The binder, a nanobody, covered a largely helical patch near the N-terminus of a tetratricopeptide repeat protein from Nitrospirota. This surface combined aliphatic side chains with a charged rim and an aspartate-rich loop.

Target sequence, possibly one domain of the protein: MPNPRIEPLKKVLAIDPNDDVAWFGLGKAYMDDGNFEEAAKSLRQCVTVKPTYSAAYFALAQSLQKLNRLDECRTVCATGIDVSTKNGDAMVTKNLETLKLALGS

Starting nanobody sequence: EVQLVESGGGLVQAGGFLRLSCELRGSISDNAIVAWFRQAPGKEREFVAGMAKSIHYAEFVKGRFTISRDNAKSTVYLQMSSLKPEDTAIYFCARVDKSAGGSGFYVEFYWGRGTQVTVSS

Here is the predicted structure of the unmutated complex.
């Protein structure tokens, strides 16, 4: 059974496609379902409408890692570290750095 | 208890106009989004117009419809003009409440029963 949050969030985004919090919520709901392809699409929309959304970079990186899209994951980690550091989001920075290390070179 | 009551539907000739009304009853959150959706037979319910931080229209509207709100009457309107047979559907008013809550994002939709719009050629 699909996560029950998905359909309401899609309707919210039809009403307001610039709702960064709704894009993030949709991405997280897809991750909960294991649908990392749709999660990545949603989370990319989140950072497109709100480039300073620190938590979205971490969720996007996690989804790309699950999809084995490792070059994209590394790029997102690098961007997310820069963004979260500038925002002072130390926990997000740490999480992204840990994920980046786990990927290796 | 939240209730939405739509009215103003009916039969109209192509090229005509209608104004749909949606009365919002019950407690209304300051963060509430209001919107119109429609559903034609055999099709999924689709977005028409919405009022969030700004107003948005589905692309098929092409300037023919206008959403507005009268807070004194707790009423949302959809002014429809240049109506086409393909606009024939049941039109639903919706209120969307979003909970602010850190990482917890909650969305609740409240729907009216709908009002029929039939556009004859």

All structures and outcomes described here were computed, and none was tested experimentally. Residues are numbered sequentially along each chain, not by an antibody scheme.

In the starting model, binder Ile33, Ala35, Phe37 and Phe47 surrounded target Ile15. Binder Ala52 and His56 met the loop at target Asp16, and binder Lys98 formed a salt bridge with target Asp19. Phe105, Val107 and Phe109 of the binder's CDR3 loop covered the helices. Each round mutated the working design, meaning the best so far, and was judged against it.

## Round 1: position 33

Ile33 to Arg was strongly disfavored by the calculation and was discarded. The isoleucine had rested against target Ile15, whereas the arginine could not be placed reliably. A long, charged side chain probably suited this hydrophobic contact poorly.

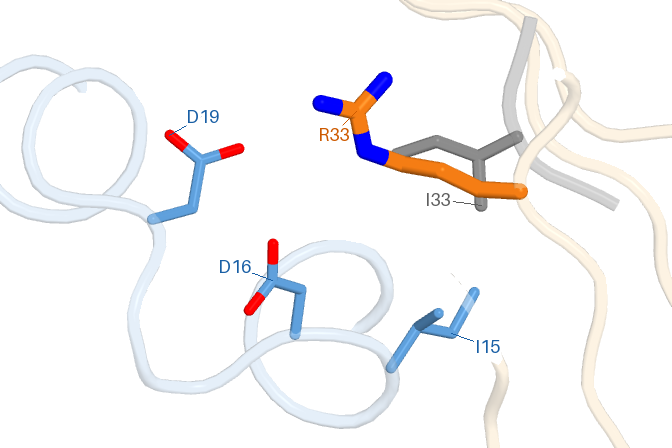
Ile33 to Arg near target Ile15, Asp16 and Asp19, with the old side chain in gray, the new in orange and target residues in blue. Throughout, dashed lines are the polar contacts of just the one model drawn; only those that persist from model to model count as bonds in the text.

## Round 2: positions 56 and 109

His56 to Gln with Phe109 to Trp was expected to reduce affinity, and neither was kept. His56 had hydrogen-bonded to target Asp16, and Phe109 had contacted target Pro8, Lys11, Val12 and Ile15. Tryptophan may have been too bulky, but the new geometry was uncertain and either mutation could have been responsible.

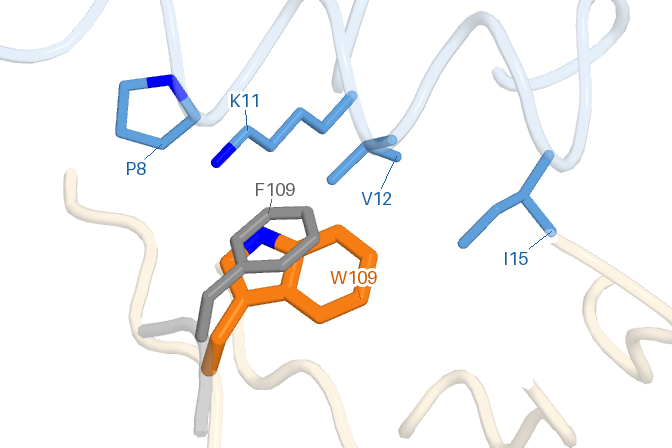
Phe109 to Trp beside target Pro8, Lys11, Val12 and Ile15.

## Round 3: positions 56 and 104

The calculation favored His56 to Asn with Gly104 to Glu, and both entered the working design. Asn56 exchanged histidine's contacts with target Ile15, Asp16 and Pro17 for a hydrogen bond to the Ile15 backbone. Glu104, like glycine, only grazed target Arg5. The new bond or the complementary charge may have helped.

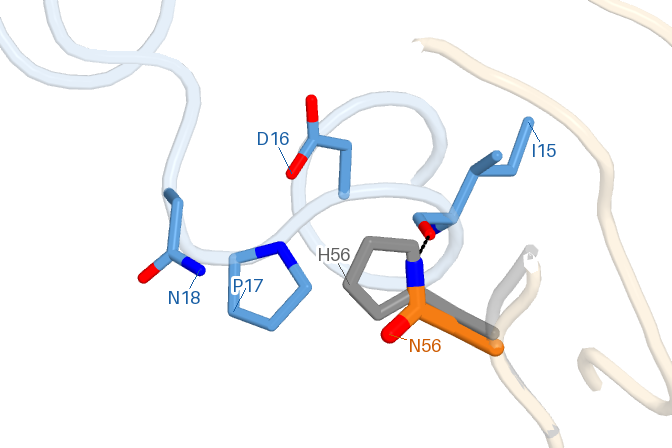
His56 to Asn beside target Ile15, Asp16, Pro17 and Asn18.

## Round 4: positions 107 and 109

Val107 to His with Phe109 to Asn was expected to give a much weaker binder and was dropped. Both original residues had covered target Pro8 and Val12. No dependable arrangement emerged for their polar replacements, which plausibly matched that nonpolar surface poorly.

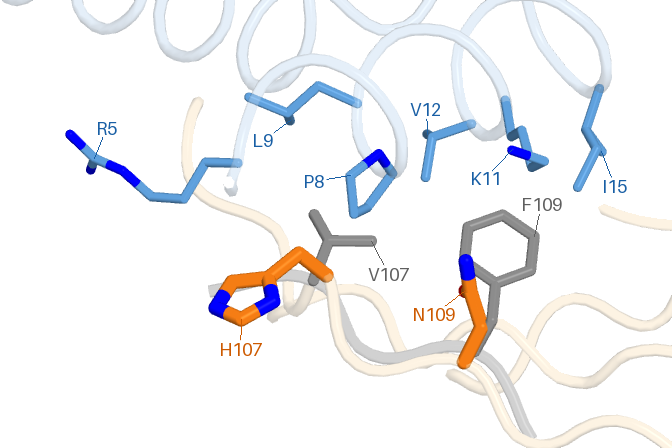
Val107 to His and Phe109 to Asn, overlaid on the earlier design's pose, near target Pro8, Lys11, Val12 and Ile15.

## Round 5: positions 105 and 107

Phe105 to Leu with Val107 to Ala was expected to enhance affinity, and both were adopted. In the working design, Phe105 had lain against target Val21, Phe24 and Gly25. Leu105 instead met target Leu9, Val21 and Ala22, and its backbone hydrogen-bonded to target Arg5. Ala107 kept target Pro8 but released Val12.

Binder Glu104 also gained packing and a salt bridge with Arg5, although it approached the like charge of target Asp32. The smaller side chains may together have let CDR3 settle more closely.

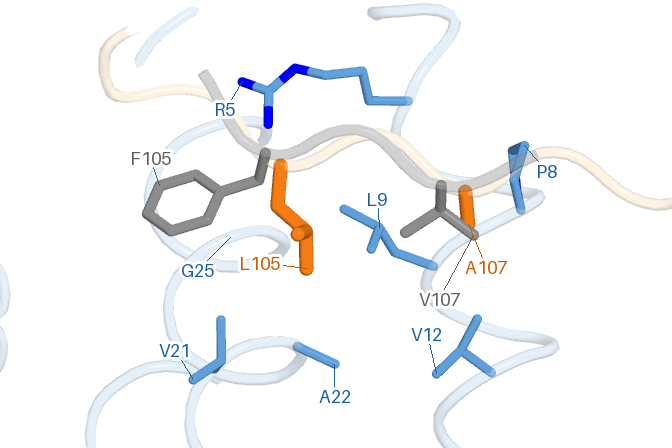
Phe105 to Leu and Val107 to Ala among target Arg5, Pro8, Leu9, Val12, Val21 and Ala22.

## Round 6: position 104

Glu104 to Asp left predicted affinity essentially unchanged, so glutamate stayed. The shorter acid preserved the packing and salt bridge with target Arg5 and remained near target Asp32, suggesting that either length could serve.

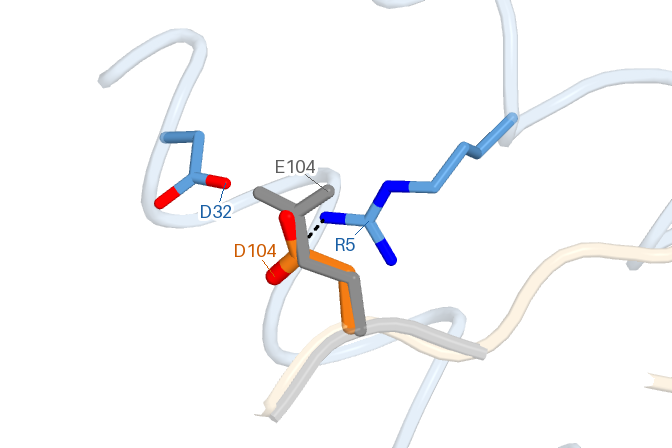
Glu104 to Asp with target Arg5 and Asp32.

## Round 7: positions 96 and 105

Val96 to Ile with Leu105 to Asn was heavily disfavored and was set aside. Ile96 reached target Ile15 more fully than valine had. Asn105 hydrogen-bonded to the backbone of target Val21 but lost Arg5, Leu9 and Ala22, and binder Glu104 lost its packing against Arg5. The new bond probably could not replace leucine's hydrophobic contacts.

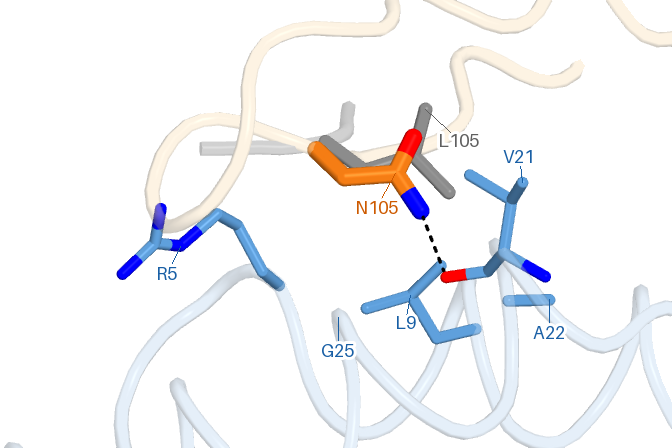
Leu105 to Asn near target Arg5, Leu9, Val21 and Ala22.

## Round 8: positions 51 and 109

A large drop in affinity was predicted for Met51 to Tyr with Phe109 to Ala, and the pair was rejected. Met51 had only brushed target Ile15, while Phe109 had spanned the helix from target Pro8 to Ile15. Removing the ring was a plausible cause, though the variant's placement was too uncertain to tell.

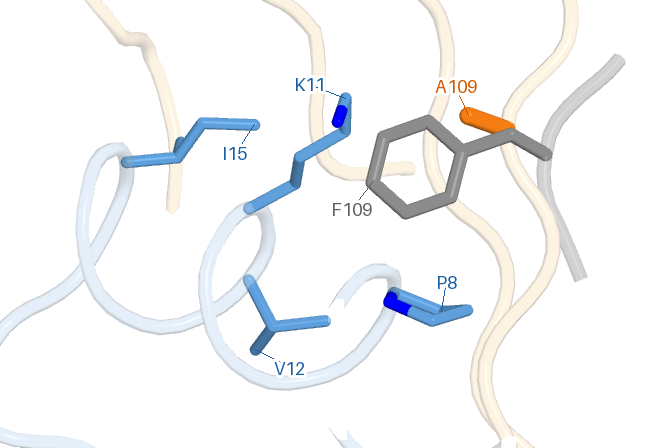
Phe109 to Ala with target Pro8, Lys11, Val12 and Ile15.

## Round 9: position 53

Lys53 to Asn was neutral in the calculation and was not retained. Both side chains made only marginal contact with target Asp16, consistent with a peripheral position.

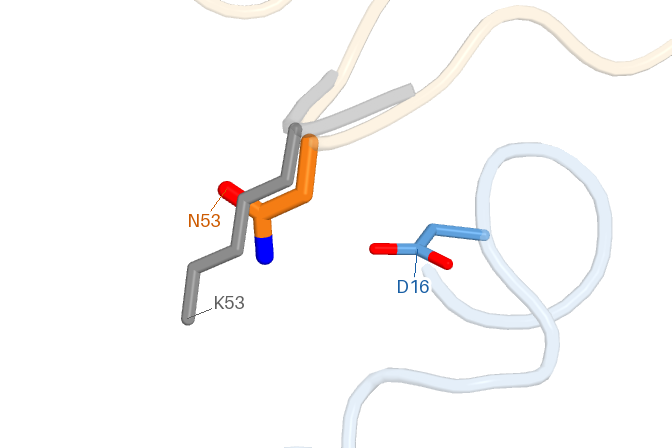
Lys53 to Asn beside target Asp16.

## Round 10: position 100

Ala100 to Phe was expected to make a stronger binder and joined the working design. Alanine had made no consistent contact, whereas the ring just reached target Val21. It may have extended the hydrophobic coverage, although so light a contact explained the gain only partly.

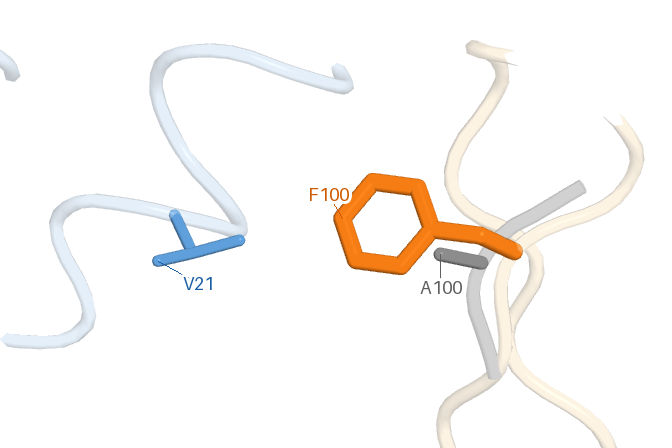
Ala100 to Phe near target Val21.

## Round 11: positions 98 and 104

Lys98 to Arg with Glu104 to Gly was disfavored, leaving the working design unchanged. Arg98 maintained the salt bridge to target Asp19. Gly104 gave up the packing and salt bridge with target Arg5, which seemed the likelier cause, even though the backbone of binder Ser103 gained a hydrogen bond to that arginine.

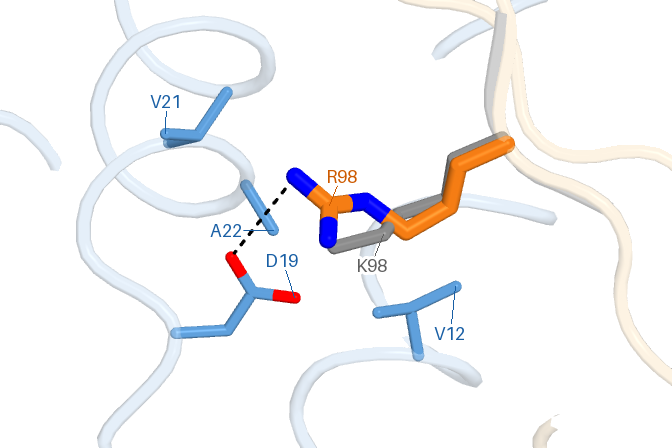
Lys98 to Arg near target Val12, Asp19, Val21 and Ala22.

## Round 12: positions 106 and 109

Tyr106 to Asn with Phe109 to Leu was expected to reduce affinity sharply and was discarded. Asn106 replaced tyrosine's packing against target Arg5 with a hydrogen bond. Leu109 retained target Pro8 and Lys11 but no longer reached Val12 or Ile15. These losses apparently outweighed closer contact between binder Phe100 and target Val21.

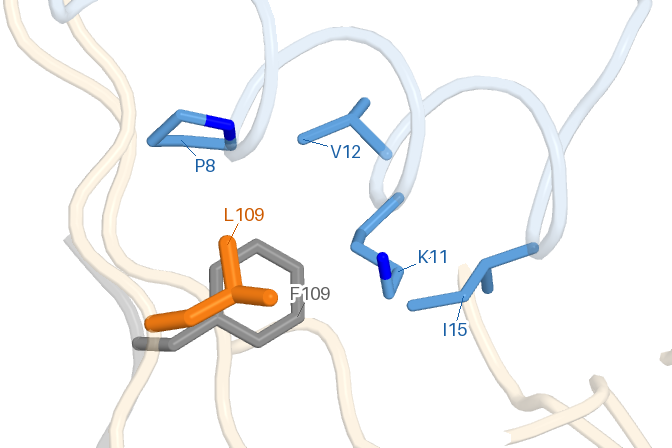
Phe109 to Leu beside target Pro8, Lys11, Val12 and Ile15.

## Round 13: positions 101 and 108

Gly101 to Arg with Glu108 to Thr was favored by the calculation, and both were carried forward. Neither position consistently touched the target before or after, so direct contacts did not explain the result. Binder Phe100 now rested against target Val21, perhaps reflecting a shift in the loop.

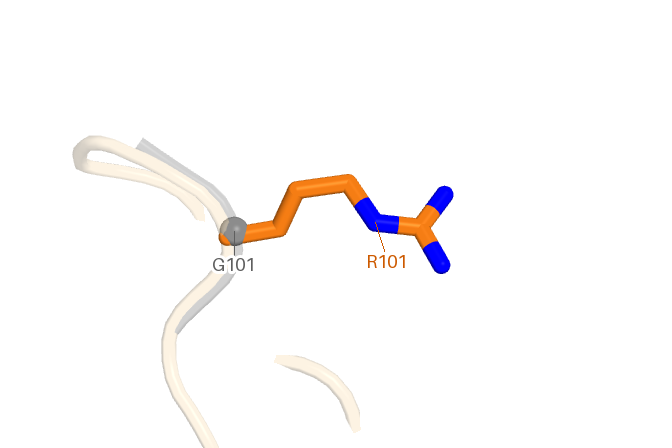
Gly101 to Arg, with no target residue near enough to be drawn.

## Round 14: position 105

Leu105 to Tyr gave a weaker predicted binder, so leucine remained. Tyrosine kept the backbone hydrogen bond to target Arg5 and the contacts with target Leu9, Val21 and Ala22. The unchanged partners left the loss unexplained, though a large, flat ring may have fitted them less well.

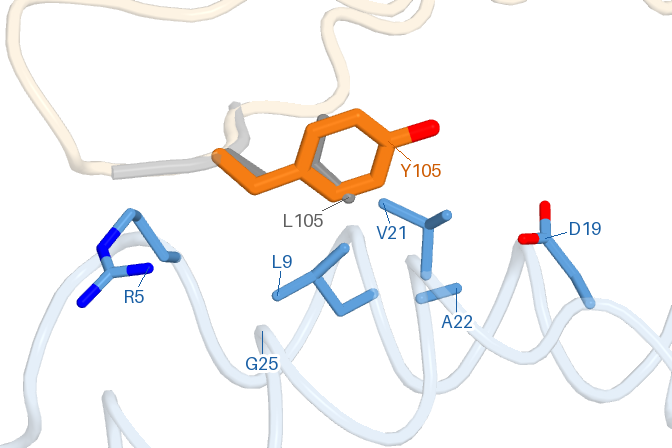
Leu105 to Tyr among target Arg5, Leu9, Val21 and Ala22.

## Round 15: position 109

Phe109 to Asp was expected to reduce affinity and was not kept. Aspartate only skimmed target Pro8 and Lys11 and lost Val12 and Ile15, while binder Lys98 gained contact with Val12. This round isolated position 109 and suggested that a short acid could not replace the ring's broad nonpolar surface.

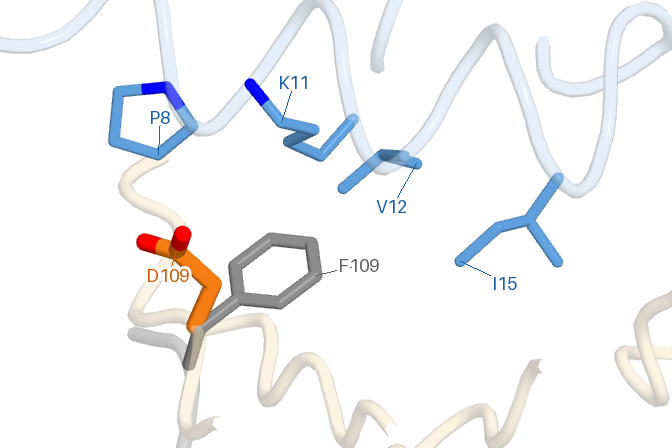
Phe109 to Asp with target Pro8, Lys11, Val12 and Ile15.

## Round 16: positions 35 and 100

The calculation strongly disfavored Ala35 to Phe with Phe100 to Tyr, and both were dropped. Phe35 still met target Ile15, but Tyr100 had only a loose hold on target Val21. Binder Phe47, Leu105 and Phe109 lost target Ala14, Ala22 and Ile15, respectively. Added bulk at position 35 may have pried the surfaces apart.

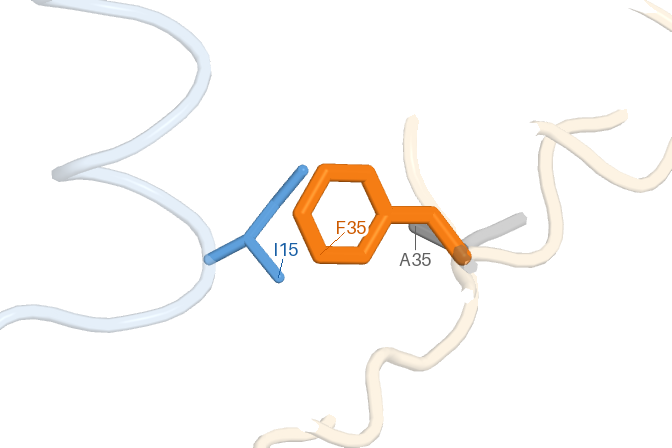
Ala35 to Phe beside target Ile15.

## Round 17: positions 53 and 105

Lys53 to Ser with Leu105 to Arg was expected to yield a far weaker binder and was rejected. Position 53 stayed at the fringe of target Asp16. Arg105 kept leucine's partners and added a salt bridge to target Asp19, while binder Lys98 gained one to Asp16 and binder Asn56 reached target Pro17.

However, binder Ile33 and Glu104 lost their packing against target Ile15 and Arg5, respectively. Accommodating the arginine may have cost more than the new charge pairs returned.

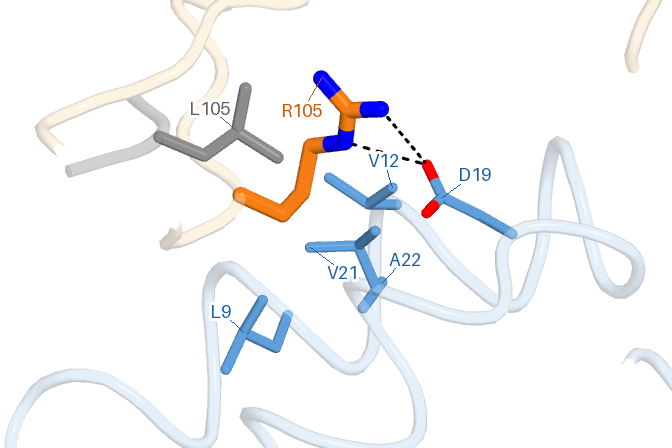
Leu105 to Arg, with the old binder overlaid on the new pose, near target Leu9, Asp19, Val21 and Ala22.

## Round 18: positions 104 and 107

Glu104 to Tyr with Ala107 to Val was disfavored and was not adopted. Tyr104 lay against target Arg5 and Asp32 and hydrogen-bonded to the latter, but the salt bridge disappeared. Val107 extended from target Pro8 to Leu9 and Val12, and Val12 gained binder Val96 while losing Phe109. Either the missing charge pair or crowding around Val12 could have been responsible.

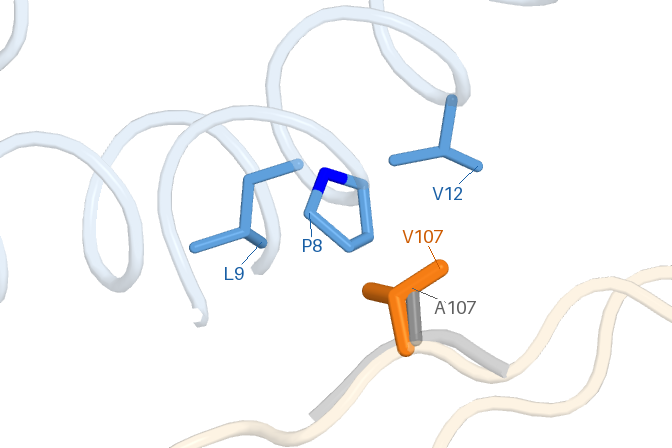
Ala107 to Val near target Pro8, Leu9 and Val12.

## The resulting design

The best design came from round 13 and was expected to be a much stronger binder than the starting nanobody. It carried His56 to Asn, Ala100 to Phe, Gly101 to Arg, Gly104 to Glu, Phe105 to Leu, Val107 to Ala and Glu108 to Thr, and its interface was predicted with confidence.

Final sequence: EVQLVESGGGLVQAGGFLRLSCELRGSISDNAIVAWFRQAPGKEREFVAGMAKSINYAEFVKGRFTISRDNAKSTVYLQMSSLKPEDTAIYFCARVDKSFRGSELYATFYWGRGTQVTVSS

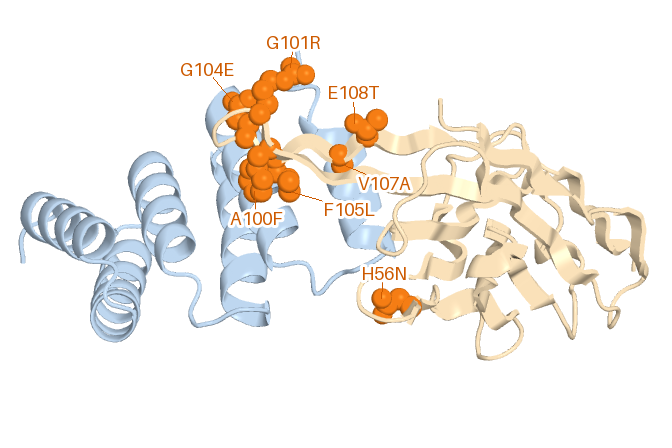
The final complex, with the target in pale blue, the binder in pale orange and side chains that differ from the start as orange spheres.

## What the predictions favored

The predictions favored a closely fitted hydrophobic center. Binder Ile33, a small Ala35, Phe37 and Phe47 enclosed target Ile15, and Phe109 spanned target Pro8, Lys11, Val12 and Ile15. Leucine was preferred at binder position 105, against target Leu9, Val21 and Ala22, accompanied by alanine at 107. Phenylalanine at 100 added coverage of Val21.

At the rim, the favored designs offered complementary polar groups: an acid at binder position 104 for target Arg5, Lys98 for target Asp19, and Asn56 for the backbone of target Ile15.

Single mutations argued against arginine at binder position 33, tyrosine at 105 and aspartate at 109. Paired mutations argued, less directly, against other replacements of Phe109, bulk at 35, polar or charged residues at 105 and loss of the acid at 104. Variants that gained hydrogen bonds or salt bridges while losing the hydrophobic contacts of Ile33, Leu105 or Phe109 were disfavored by the calculation.